# Side-chain requirements of a minibinder against an SCP2 domain

A protein surface that mixes hydrophobic side chains with polar groups poses a problem of compensation: a binder must cover the former without depriving the latter of hydrogen bonds. The site examined here, on an SCP2 sterol-binding domain-containing protein from Acidimicrobiales, was of this kind.

Target sequence: MTRFLSPEWLAELDAAVASHPRLAELTEAVRIVVEQRITGTDLPAADLPATESGDDRSGETGEVVYHVVLDHGVGSVVAGPAVDPTVTFTQDVSVARAIAAGEESAQRAFMSGDLRVGGNLLDLTAHQGVLVELGDVFAAVRAATDFEAAAEG

Starting binder: SEKELIRSVFPYAEIMSDEEFYDFMYKLLRILDLFVGGLPPEKDEKKRKKMEKFIDDNARRILDVVKNN

Backbone model:
């Protein structure tokens, strides 16, 4: 089991997308980069982008940022912001946890405004078929994810 | 809030026909799970049809809001 939003968790997502048996076929002619911004996190400094400054805590709030790359036969999950994402999803950590744990649907969160999406939505939906065919790519990682902090541990 | 949702998709409604905007919204709602929450494709036909109806209902509701406001 890996802790939700930990570096180990991101590594498992990366391994899953990189090894998906149909990835190269499905993404041969596309470039899709999806950025995820998870706000309100209480994560160790090691979970922040490589350029984080742990010495200055003034005004700091926790945020995990990562992006998923599907680019001409190559798939990866990379910590930190993307340079030129197709779209960015933004949500607080409680929303992200509920969706990933299957306790809330992404559709309901979007309809309520709890999950926000920006960027080139037309470009994203133009690749709907590719994304649907890859819809199971992270399912096994999420099933093996620890969504609870070690609160009773 | 719903206001942020409407604001994010309203520009597309201005350049699309009703059918095009419905199709756009249906596709957007359908693919949200891949990168945010990712549940396996639903194998239970009753549950799958329930999700499809939810997506259809909301795509039509959003269309009504953006085209009539």
């Amino acid at each position: 089991m890996t802790r939700f939003l930990s570096p180990e968790w991101l590594a498992e997502l990366d391994a899953a997308v990189a090894s998906h048996p149909r990835l190269a076929e499905l993404t041969e002619a596309v470039r899709i980069v999806v950025e995820q911004r998870i706000t309100g996190t209480d994560l160790p400094a090691a979970d922040l982008p490589a350029t984080e400054s742990g010495d200055d805590r003034s005004g700091e709030t926790g945020e995990v940022v990562y992006h998923v790359v599907l680019d001409h036969g190559v798939g990866s999950v990379v910590a930190g912001p993307a340079v030129d994402p197709t779209v960015t999803f933004t949500q607080d950590v409680s929303v992200a946890r509920a969706i990933a744990a299957g306790e809330e649907s992404a559709q309901r969160a979007f309809m309520s405004g709890d999950l926000r999406v920006g960027g080139n939505l037309l470009d994203l939906t133009a690749h709907q078929g590719v994304l649907v065919e890859l819809g199971d790519v992270f399912a096994a990682v999420r099933a093996a994810t620890d969504f609870e902090a070690a609160a009773e541990g | 809030s719903e206001k942020e949702l409407i604001r994010s998709v309203f520009p597309y409604a201005e350049i699309m026909s009703d059918e095009e905007f419905y199709d756009f919204m249906y596709k957007l709602l359908r693919i949200l799970d891949l990168f945010v929450g990712g549940l396996p494709p639903e194998k239970d036909e009753k549950k799958r049809k329930k999700m499809e109806k939810f997506i259809d209902d909301n795509a039509r509701r959003i269309l009504d809001v953006v085209k009539n406001n």

All structures and binding effects were computed, not measured.

The binder had three helices and 69 residues, so all higher numbers denote the target. Its second helix formed most of the interface, flanked by the first and third.

## 1. Positions 9, 12 and 35

Following V to A at position 9, Y to E at position 12 and F to M at position 35, predicted binding was far worse than for the starting design. Binder E12 lost tyrosine's hydrogen bond to the L121 backbone, and A9 made no steady contact. M35 kept target V34 and L131 but lost target V68 and Q36. No single mutation could be blamed.

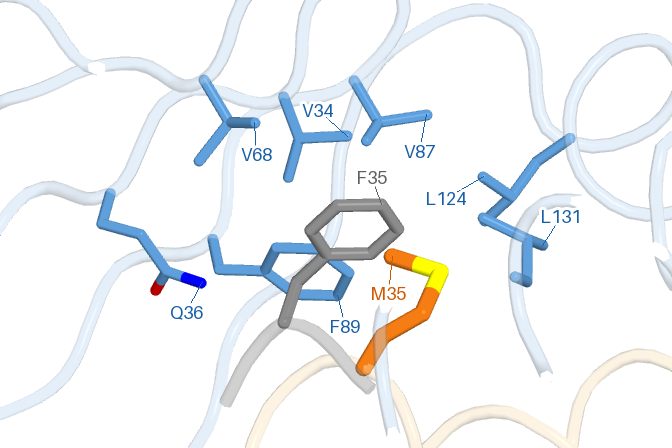
F (gray) to M (orange) at position 35, with target residues including V34, V68, F89 and L131 in blue. These views use one predicted model apiece and draw its polar contacts as dashes; the text goes by what most predictions agree on, which may be fewer bonds.

## 2. Position 28

The variant with L to E at position 28 lost much of its predicted affinity. Leucine had rested against target F110 and T125; glutamate hydrogen-bonded to T125 in a shifted pose. That bond probably could not repay the cost of placing a charge in hydrophobic surroundings.

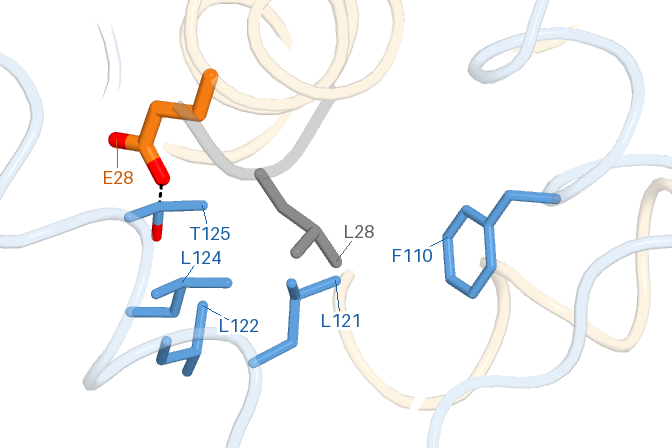
L to E at position 28, with target F110 and T125.

## 3. Position 30

The modelled interface after R to A at position 30 was far less stable. Arginine had lain against target V132, whereas alanine only grazed Q128, suggesting that it lacked the necessary reach.

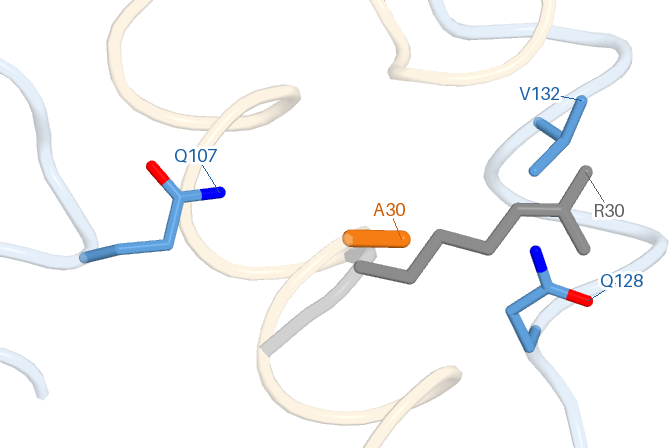
R to A at position 30, with target Q128 and V132.

## 4. Position 27

Binding was computed for K to M at position 27, which hurt it greatly. Both side chains met target T125 and Q128, so those contacts did not explain the loss. Lysine's charged tip may have better suited these polar neighbours.

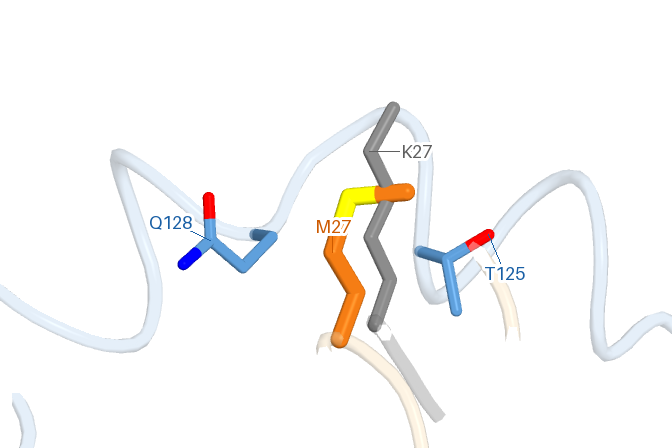
K to M at position 27, with target T125 and Q128.

## 5. Position 27

When the binder carried K to L at position 27, its predicted affinity fell steeply. The complex could not be modelled reliably, but the result again suggested that a hydrophobic residue could not replace this lysine.

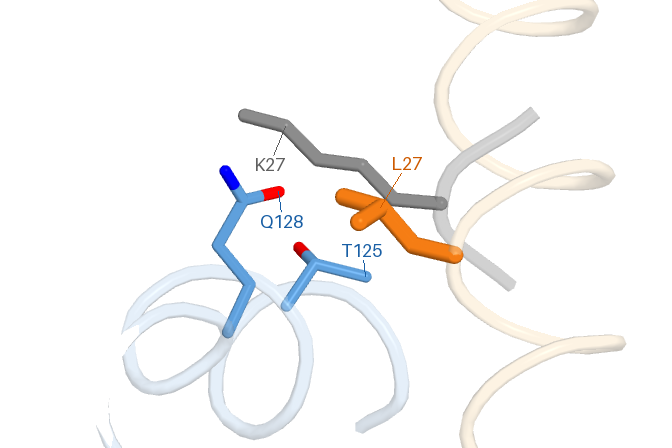
K to L at position 27, with target T125 and Q128.

## 6. Positions 32, 33 and 55

Following L to D at position 32, D to N at position 33 and I to Y at position 55, the target was predicted to be bound less well. Binder D32 traded packing with F89 and F110 for hydrogen bonds to the A106 and Q107 backbone. N33 left A106 for V132, and Y55 leaned on Q107. Lost hydrophobic packing was a plausible cause, though not isolated.

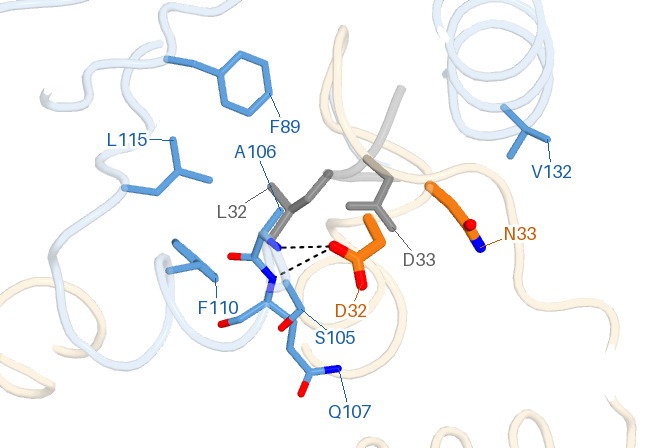
L to D at position 32 and D to N at position 33, with target F89, A106, Q107 and F110.

## 7. Positions 5, 28 and 30

The variant combining L to M at position 5, L to Q at position 28 and R to N at position 30 lost considerable predicted affinity. The original residues had together covered target F110, M111, T125 and V132. No dependable structure emerged, and the three effects could not be separated.

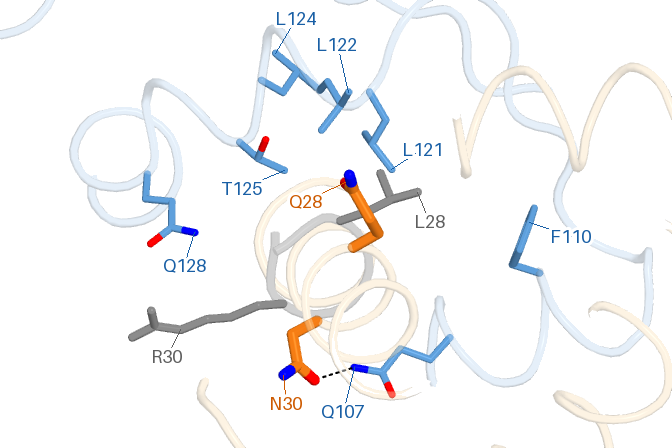
L to Q at position 28 and R to N at position 30, with target F110, T125 and Q128.

## 8. Position 34

The modelled interface after L to M at position 34 was about as stable as before. Contact moved from target L131 and G135 to V132, suggesting some tolerance here. The mutation was not retained.

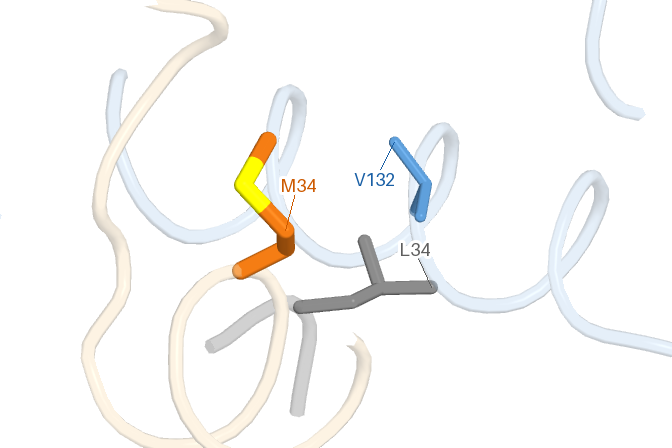
L to M at position 34 beside target V132, with the old binder superimposed on the new pose.

## 9. Position 28

Binding was computed for L to H at position 28, which weakened it severely. Although the binder could not be placed with confidence, histidine, like glutamate and glutamine, was probably too polar to replace leucine against target F110.

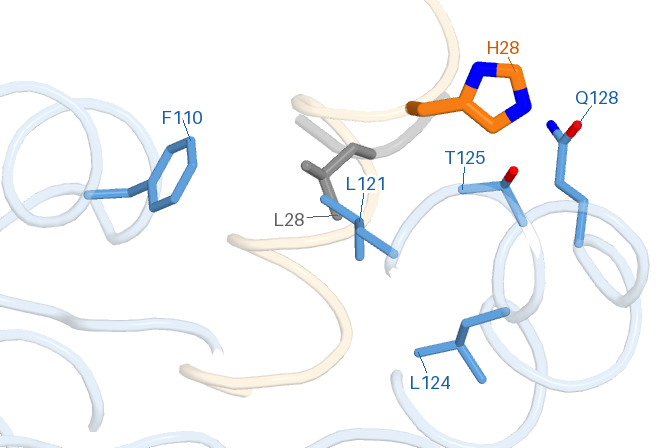
L to H at position 28, with target F110 and T125.

## 10. Position 29

With L to S at position 29, the binder's expected affinity fell. Its backbone hydrogen bond and packing with target Q107 survived, but serine did not reach F110, probably leaving that ring less well covered.

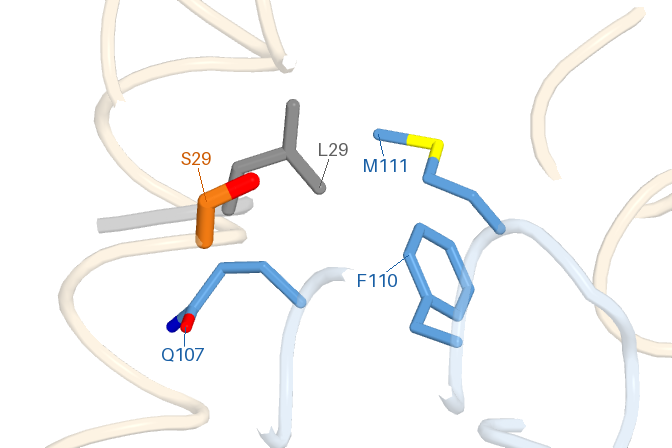
L to S at position 29, with target Q107, F110 and M111.

## 11. Position 24

Following F to Y at position 24, predicted binding was far worse. Both rings contacted target L121, L122 and T125, but binder Y12 lost its hydrogen bond to L121. The added hydroxyl may have disturbed a close hydrophobic fit.

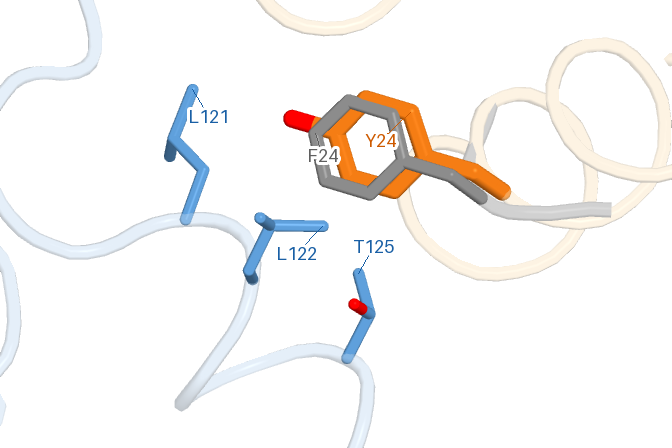
F to Y at position 24, with target L121, L122 and T125.

## 12. Position 12

The variant with Y to H at position 12 gained predicted affinity and became the current lead. Histidine gave up tyrosine's hydrogen bond and packing at target L121 and L122, while binder F10 gained contact with F110 and L121. The benefit may therefore have come indirectly, through repacking of the first helix.

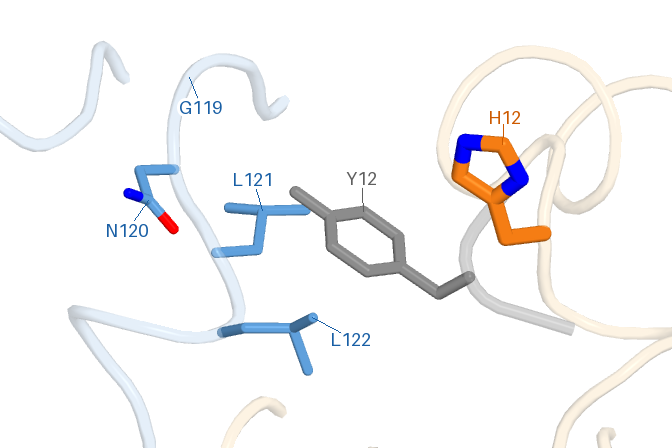
Y to H at position 12, with target L121 and L122.

## 13. Position 5

The modelled interface after L to M at position 5 was far less stable than that of the current lead. Leucine had contacted target G113, whereas methionine only brushed F110 and M111. Binder R61 also lost M111, consistent with looser packing.

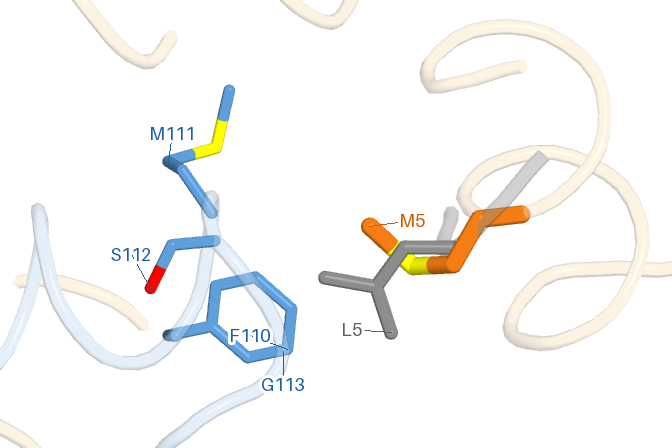
L to M at position 5, with target F110, M111 and G113.

## 14. Position 24

Binding was computed for F to N at position 24, which impaired it greatly. Asparagine kept target L122 and hydrogen-bonded to T125, but lost L121. As with tyrosine, added polarity appeared unwelcome beside these leucines.

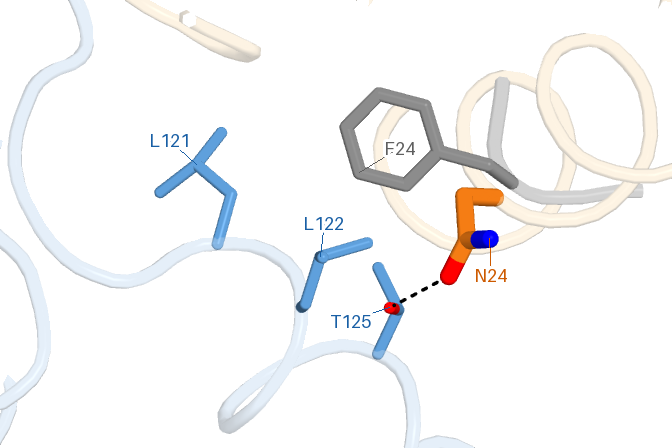
F to N at position 24, with target L121, L122 and T125.

## 15. Position 30

When the binder carried R to Y at position 30, its predicted affinity dropped sharply. Tyrosine still met target V132, so that contact alone was insufficient. Arginine's flexible length or charge may have mattered, although no salt bridge was seen.

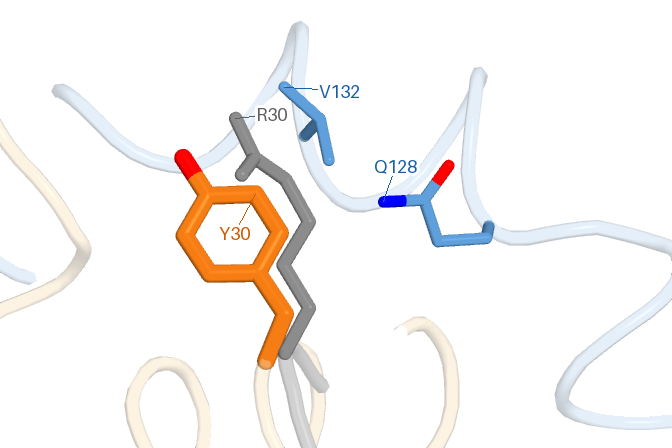
R to Y at position 30, with target Q128 and V132.

## 16. Positions 5, 8 and 12

Following L to M at position 5, S to A at position 8 and H to Y at position 12, predicted binding improved, and all three entered the current lead. Binder M5 exchanged target G113 for F110 and M111, while A8 lightly touched V117 and L121, where serine had made no steady contact. The restored Y12 regained its packing and hydrogen-bonded to the G119 and L121 backbone. Since M5 alone had been harmful and H12 had earlier surpassed tyrosine, these positions probably acted interdependently.

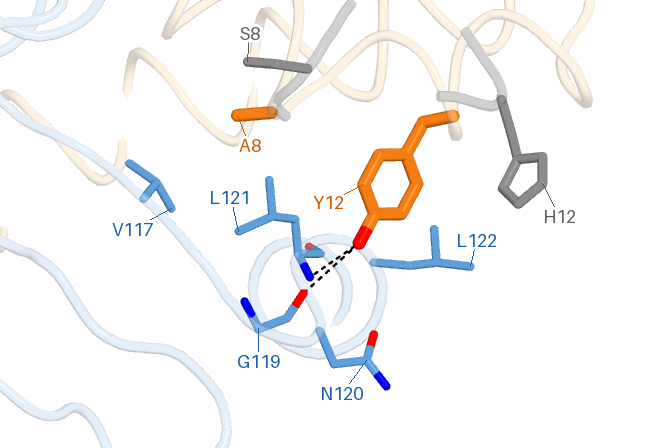
H to Y at position 12 and S to A at position 8, with target V117, G119 and L121.

## 17. Position 31

The variant with I to P at position 31 lost much of its predicted affinity. Isoleucine had contacted target L124, T125, Q128 and L131; proline kept only L131. Lacking a backbone amide hydrogen, it may also have destabilized the second helix.

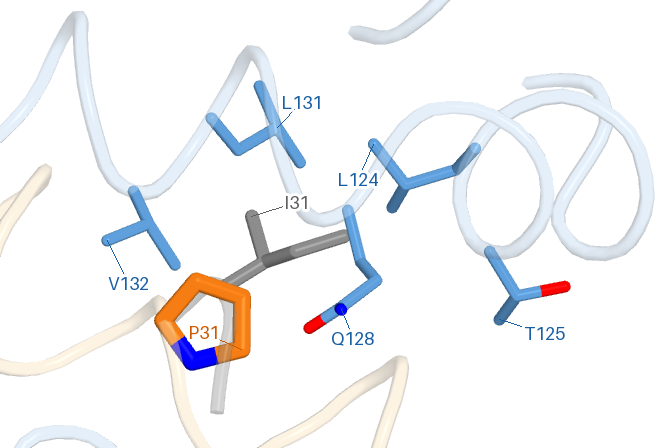
I to P at position 31, with target L124, T125, Q128 and L131.

## 18. Position 34

The modelled interface after L to H at position 34 was more stable, and the mutation was retained. Both residues lay against target V132, which left the gain unexplained locally. Neighbours may have settled better, since binder L32 gained target L115, F35 gained target V68, and V36 gained target A106.

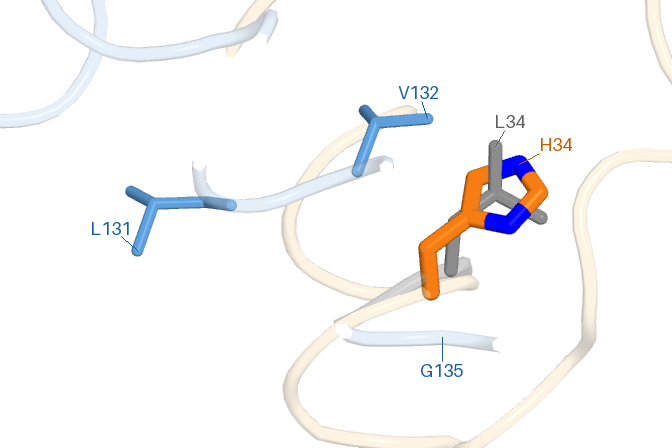
L to H at position 34, with target L131, V132 and G135.

## The final design and the preferences of the site

Variant 18 was the best overall, with a confidently modelled interface and far better predicted binding than the start. It differed by L to M at position 5, S to A at position 8 and L to H at position 34.

Final binder: SEKEMIRAVFPYAEIMSDEEFYDFMYKLLRILDHFVGGLPPEKDEKKRKKMEKFIDDNARRILDVVKNN

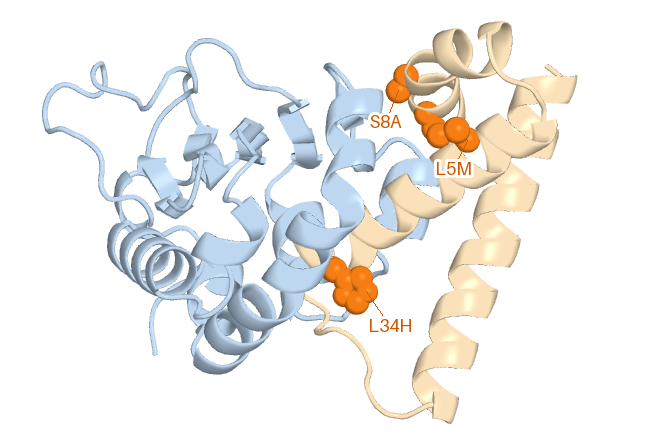
The final complex, with the target pale blue, the binder pale orange and the changed side chains as orange spheres.

The predictions favored a hydrophobic face on the binder's second helix: F24 against target L121 and L122, leucines 28, 29 and probably 32 around target F110, and I31 against target L124 and L131. Binder F35 extended this face, although it was never varied alone. Beside it, they favored long, basic side chains at positions 27 and 30, and histidine at 34. On the first helix, M5, A8 and Y12 were favored as a set. The predictions argued against polar or charged substitutions on the hydrophobic face, uncharged replacements for K27 or R30, and proline at position 31.